Side-chain recognition between a nanobody and a TfoX N-terminal domain

A surface that mixes nonpolar side chains with amides and charges is awkward to bind. A partner must cover the nonpolar parts without stripping water from polar groups to which it offers nothing in return. The site considered here, on a TfoX N-terminal domain-containing protein from Flavobacterium, is such a surface, mostly helical, and the binder is a nanobody. All structures and outcomes below are computed predictions, and none comes from a binding measurement.

Target sequence: MPYNELLSLRIEKILIEMNVDFKQKKMFGGNTFMVNDKMCFGIMQEEIMLRVMDEFYETLLEENHVKPMDFTKKIIKGFLFIEKEAFKTDNQLLRWINYGLDFSERGILKHKKKK

Starting nanobody: EVQLVESGGGVVQPGRSLRLSCAASGFTIDLYYMHWVRQAPGKGLEWIGNIRAVGVTYYNPSLKSLVTISRDDSTNTLYLQMNSLRAEDTAIYYCARSTMYVGSSDDPLGKLGYWGKGTLVTVSS

Predicted complex (target, then binder):
Amino acid sequence: MPYNELLSLRIEKILIEMNVDFKQKKMFGGNTFMVNDKMCFGIMQEEIMLRVMDEFYETLLEENHVKPMDFTKKIIKGFLFIEKEAFKTDNQLLRWINYGLDFSERGILKHKKKK
Amino acid sequence: EVQLVESGGGVVQPGRSLRLSCAASGFTIDLYYMHWVRQAPGKGLEWIGNIRAVGVTYYNPSLKSLVTISRDDSTNTLYLQMNSLRAEDTAIYYCARSTMYVGSSDDPLGKLGYWGKGTLVTVSS
């Protein structure tokens, strides 16, 4: 599935202005942003895919325009989809990016616990 | 225009508690990393800690048990609670904003782009 390239550019510009070291990868039919070797957020069509620390997951799900990820017929905890109504302004978009960057700082990738 | 104005400093007796405030304007405080830094007489800058955009706090390990950083998003104000004050806590206390992500805490002072003018705390009997 294609993804909104203008939204991808909005995210990229914010990360550059924040001096964040990131890489982009094509995953899940969209474009994902890797920070500290972790997938933190990405774009699928018009939505933001966002990875958050577990302590925020249930609270954020209660917000309007926030949905769980269930690609594999199972809810994948810690991953959210954010609908475009929740990031119309750059301040709104930055808020979501900050949750993903928080995961990049504090998150632990369970399959990477070796040394 | 980004402005940070500290308040709440003054003379306080040893063993007392004090809460400093930092009123922020020109930006929304919960979208950035907000820091407290102090400078004692004749010494360099000492990073106290920060509160990140998502509300998580980090502290200088040497000060961790003595301070608490918080904010009130509705008043756009950052706070520093200091307990059991000692003469060595006498310093000018600054609040600061980081506009950059700092994945490591190796040099938290090097990325602080906006600073307040500071508020003096004197711990004296």

Residues are numbered sequentially along each chain, not by an antibody convention. At the start, the binder's L31 in CDR1 lies against the target helix bearing N91, L94 and R95. In CDR2, R52 pairs with the target's E105, A53 rests on its N98, and V54 meets its F56, Y99 and D102. In CDR3, M100 and Y101 cover the area around target residues M18, V20 and L101. Each design adds a mutation to the baseline, the best sequence so far, and is compared with it.

The first design carries L31→F. The leucine lies against the target's N91, L94 and R95, and its backbone forms a hydrogen bond with N98. If phenylalanine is engineered in, the target is predicted to find the binder a far looser partner. No reliable bound arrangement emerges, so the ring's contacts are unknown. It may be too broad and rigid for the space that leucine occupies.

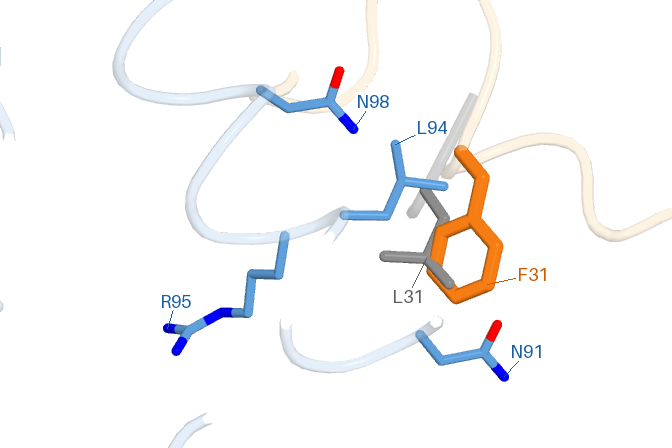
L31→F beside target N91, L94, R95 and N98, with the old side chain in gray, the new one in orange and the target's residues in blue. The close-ups each come from a single predicted structure, whose polar contacts are dashed; some don't hold up in repeat predictions, and the text doesn't count them.

L31→R puts a long, charged side chain in place of the same leucine, next to target N91, L94 and R95. With it installed, the nanobody is expected to be an inferior binder. The arginine still lies against L94 and R95, keeps the backbone bond to N98 and adds a hydrogen bond to the backbone of N91. That bond may not repay the cost of bringing a positive charge close to R95.

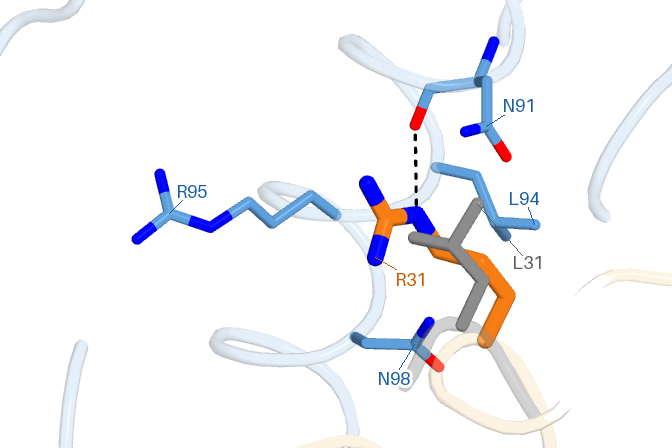
L31→R with target residues N91, L94, R95 and N98.

M100→I alters the CDR3 methionine that rests on the target's M18. In its presence, predicted binding appears essentially unaffected, and the baseline keeps methionine. Isoleucine rests on M18 too, which suggests that this nonpolar contact needs neither the sulfur nor the flexibility of methionine.

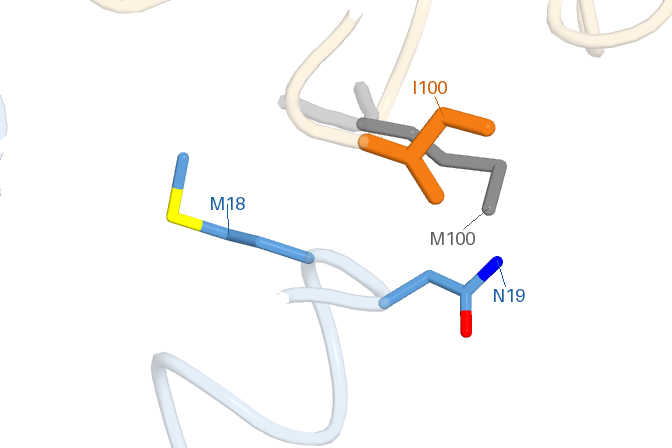
M100→I with target residues M18 and N19.

V56→S replaces a CDR2 valine that only grazes the target's E55, F56 and R106. If serine is built in, the target is expected to find the binder much the same partner, and the mutation is not retained. Serine makes no lasting contact with the target. The valine's marginal contacts presumably contribute little in this setting.

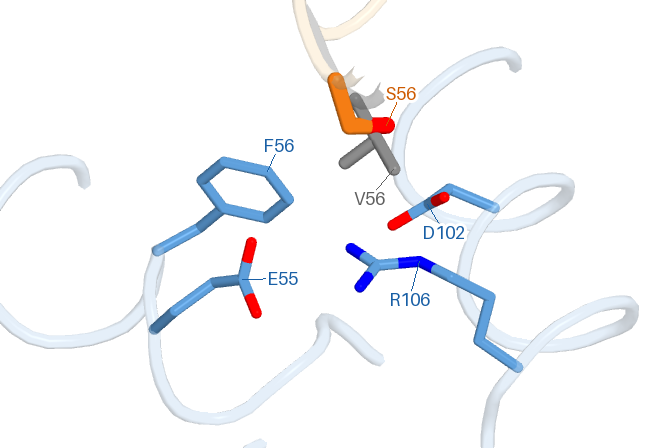
V56→S with target residues E55, F56, D102 and R106.

L31→K exchanges the leucine lying on target N91, L94 and R95 for a flexible chain ending in an ammonium group. With lysine installed, the design is predicted to be a greatly inferior binder. The complex cannot be modelled with confidence. As with arginine, a positive charge near R95 is a plausible liability, and lysine may be less able to offset it through hydrogen bonding.

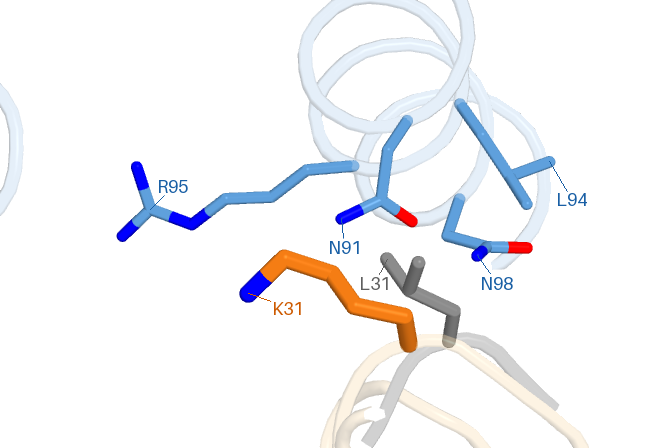
L31→K with target residues N91, L94, R95 and N98.

Y101→E removes a CDR3 ring that covers the target's V20, L101 and E105 and forms a hydrogen bond with N36. In the presence of glutamate, computed binding appears about the same, and tyrosine stays. The glutamate merely brushes E105, while the binder's M100 gains contact with target L101. The neighbor may partly stand in for the ring.

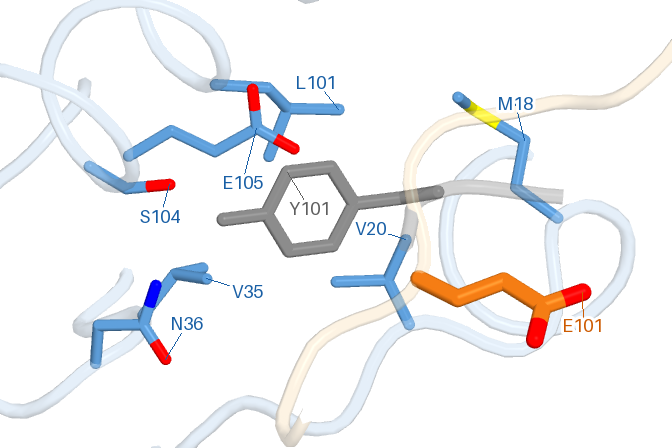
Y101→E with target residues including V20, N36, L101 and E105.

L31→Y places a phenol ring where leucine meets the target's N91, L94 and R95. If tyrosine is introduced, the target is predicted to find the binder a looser partner. The bound position is uncertain, leaving no contacts to interpret. Taken with phenylalanine, the result suggests that a flat ring suits this stretch of helix less well than a branched aliphatic chain.

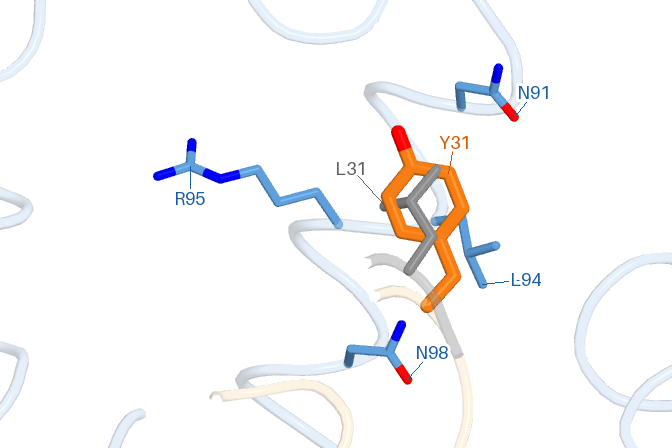
L31→Y with target residues N91, L94, R95 and N98.

G103→R adds a large side chain at a CDR3 glycine that makes only glancing contact with target N36 and E105. With arginine installed, the nanobody is expected to prove a superior binder, and this design becomes the baseline. Arginine touches the same residues just as lightly, so the contacts do not explain the gain. Longer-range attraction to E105 is one possibility, and a less flexible loop is another.

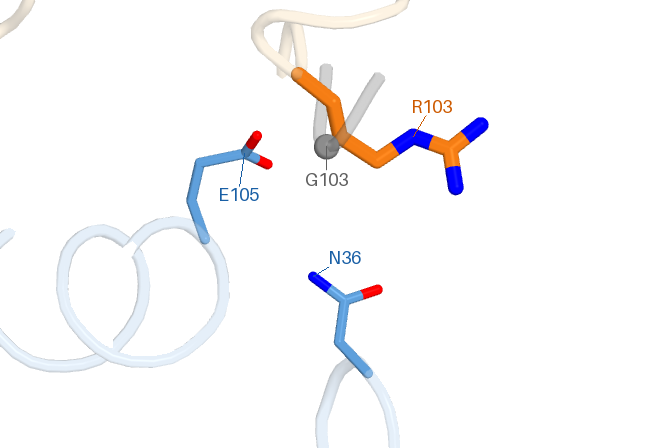
G103→R with target residues N36 and E105.

On the baseline carrying R103, Y32→W enlarges a CDR1 ring that just reaches the target's L94. In the presence of tryptophan, modelled binding appears largely unaffected, and the baseline is unchanged. The indole settles against L94, but fuller contact with this leucine seems to bring no net benefit.

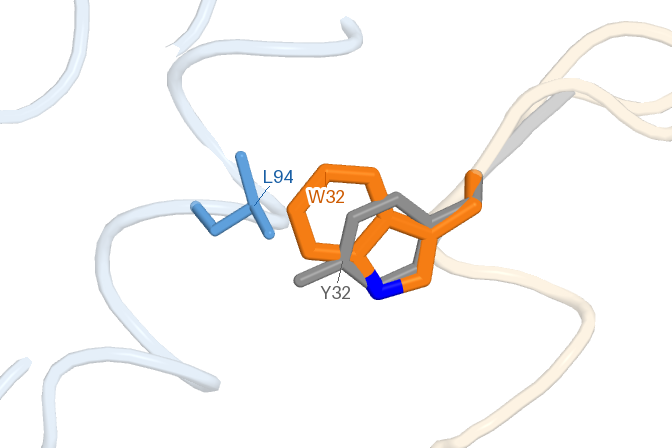
Y32→W with target residue L94.

V54→Q changes the CDR2 valine seated among the target's F56, Y99 and D102. If glutamine is engineered in, the target is predicted to find the binder a much looser partner. The binder has no dependable placement on the target. A likely reason is that a longer side chain with a polar amide fits poorly against aromatic rings that accommodate a compact hydrocarbon.

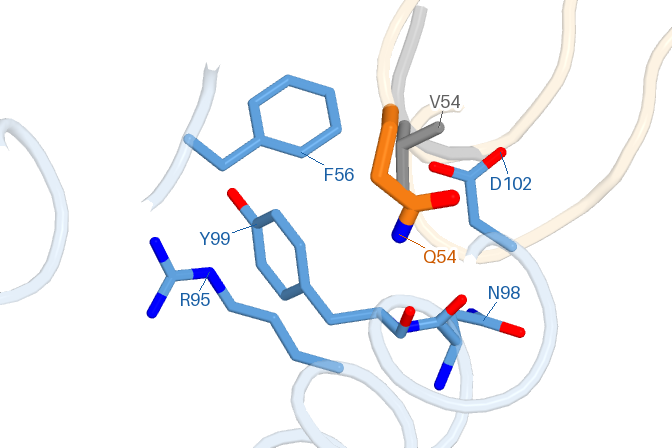
V54→Q with target residues F56, R95, N98, Y99 and D102.

M100→V shortens the CDR3 methionine, which in this baseline rests on the target's N19. With valine installed, the design is computed to be a superior binder, and V100 joins R103 in the baseline. The valine reaches both M18 and N19 of the target, and the binder's V54 gains contact with target N98. A compact side chain may let the surfaces sit more snugly. The similar isoleucine made little difference, but it is larger and was tried without R103.

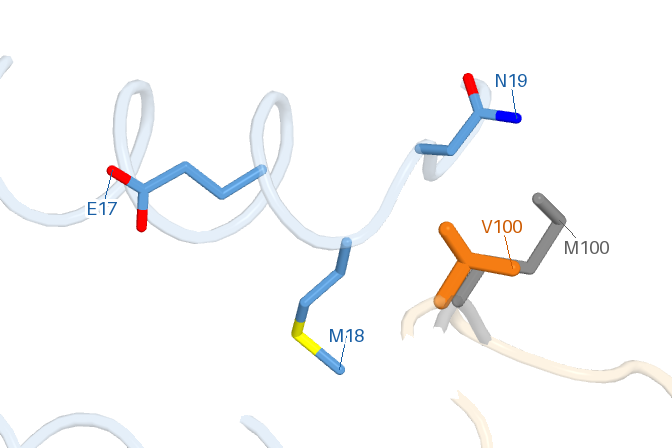
M100→V with target residues E17, M18 and N19.

Y32→V removes the CDR1 ring, which now lies against the target's L94. In the presence of valine, predicted binding appears enhanced, and the mutation is carried forward. Valine has no persistent contact with the target. Elsewhere, the binder's Y101 gains a hydrogen bond to target N36 and loses its packing against M18. The benefit is probably indirect, perhaps through a small change in how the loops sit.

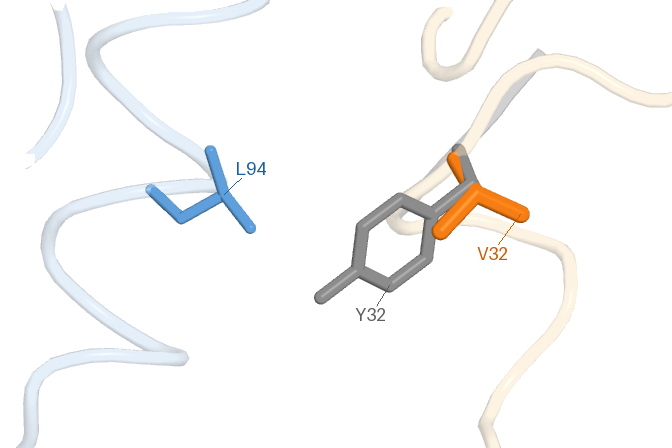
Y32→V with target residue L94.

V100→G deletes the side chain that covers the target's M18 and N19. If glycine is built in, the target is expected to find the binder a looser partner. Glycine scarcely reaches M18, and new contacts of the binder's L31 with target L94 and of its Y101 with target E105 do not make up the difference. The position seems to need some nonpolar bulk, although added loop flexibility could also contribute.

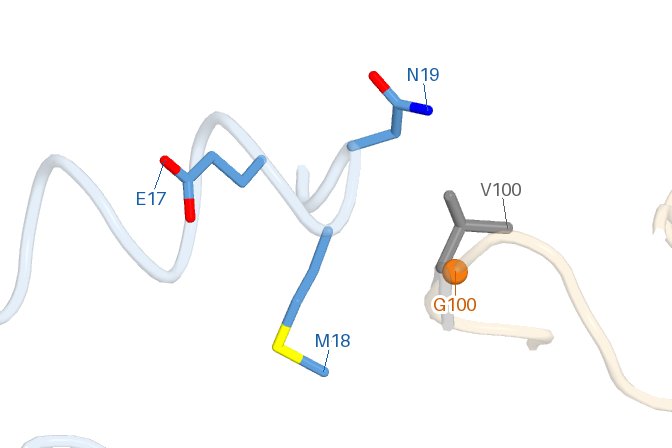
V100→G with target residues E17, M18 and N19.

V54→I adds one carbon to the valine that now meets the target's F56, N98, Y99 and D102. With isoleucine installed, the nanobody is modelled as an inferior binder. Isoleucine touches the same residues, but the binder's L31 loses contact with target R95. As with glutamine, the side chain may be too long, here nudging CDR1 out of place.

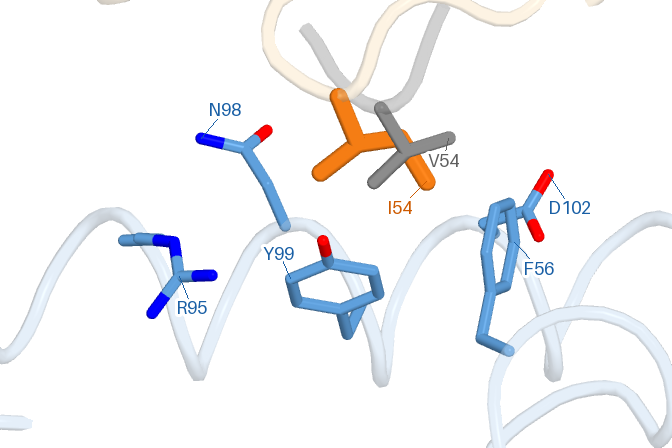
V54→I with target residues F56, R95, N98, Y99 and D102.

Y101→W enlarges the CDR3 ring that lies on target V20 and L101 and forms hydrogen bonds with N36 and E105. In its presence, computed binding appears about the same, and tyrosine is kept. Tryptophan preserves a backbone-to-backbone hydrogen bond with target M18 and covers V35 as well as V20 and L101, but loses the bonds to N36 and E105. The extra nonpolar contact may roughly balance that loss.

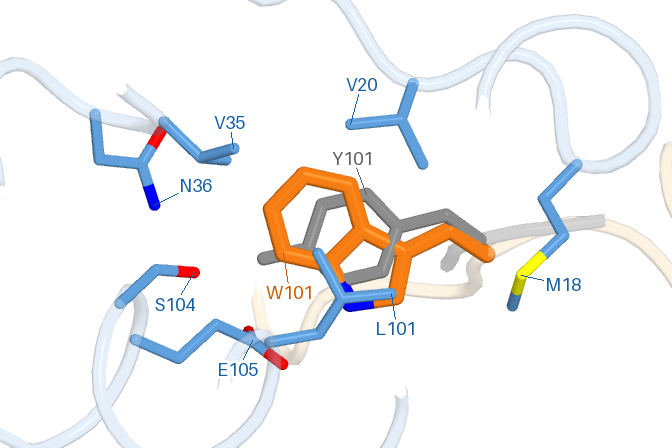
Y101→W with target residues including M18, V20, V35, N36, L101 and E105.

Y58→H puts a smaller, more polar ring at a CDR2 position that skims the target's E105 and R106. If histidine is introduced, the target is predicted to find the binder a looser partner. Histidine keeps no regular contact with the target. Such light contacts hardly account for the loss, and tyrosine may also help to support the binder's own loops.

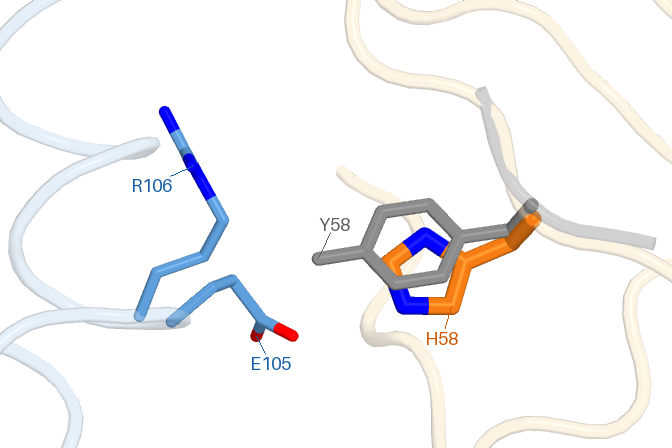
Y58→H with target residues E105 and R106.

R52→P replaces the CDR2 arginine that forms a salt bridge with the target's E105. With proline installed, the nanobody is expected to be a roughly equivalent binder, and arginine stays. Proline does not engage the target consistently, while the binder's L31 gains contact with target L94 and its Y101 settles against E105. These contacts may compensate, or the salt bridge may be worth little once the cost of desolvating its charges is paid.

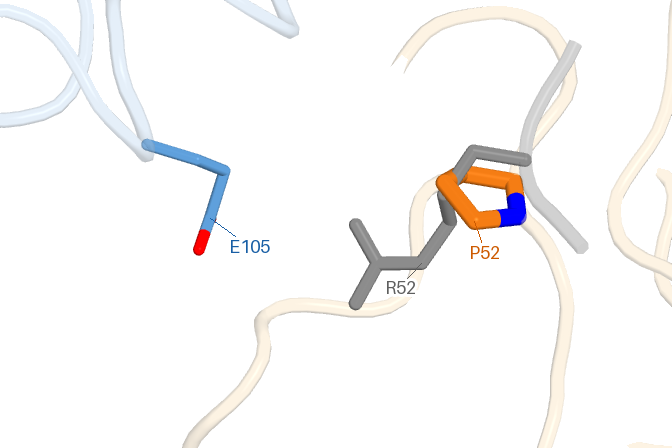
R52→P with target residue E105.

The best design overall carries Y32→V/M100→V/G103→R. It is predicted to be a far better binder than the starting nanobody, and its interface is modelled with moderate confidence.

Final nanobody: EVQLVESGGGVVQPGRSLRLSCAASGFTIDLVYMHWVRQAPGKGLEWIGNIRAVGVTYYNPSLKSLVTISRDDSTNTLYLQMNSLRAEDTAIYYCARSTVYVRSSDDPLGKLGYWGKGTLVTVSS

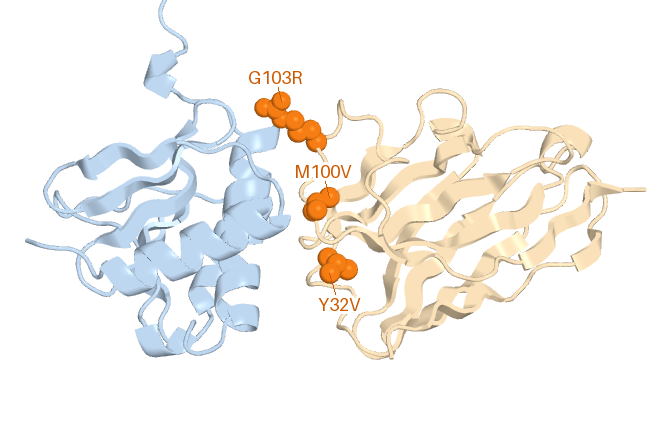
The whole final complex, with the target in pale blue, the binder in pale orange and the side chains of Y32→V/M100→V/G103→R as orange spheres.

The predictions favor a binder that meets this target with closely fitted aliphatic side chains. Binder positions 31 and 54 are the most demanding. Position 31 favors leucine against target N91 and R95, and the aromatic and positively charged replacements tried there are best avoided. Position 54 favors valine among target F56, N98, Y99 and D102, where glutamine is very costly and even isoleucine is a setback. Position 100 calls for a nonpolar side chain on target M18 and N19, with valine preferred to both methionine and glycine.

Around these contacts, the predictions favor valine over tyrosine at binder position 32, arginine over glycine at 103 and tyrosine over histidine at 58, though direct contacts explain none of these preferences well. The binder's Y101 and R52 make conspicuous polar interactions, yet both tolerate the replacements tried. In the modelled complex, the size and shape of the nonpolar side chains appear to matter more than any single salt bridge or side-chain hydrogen bond.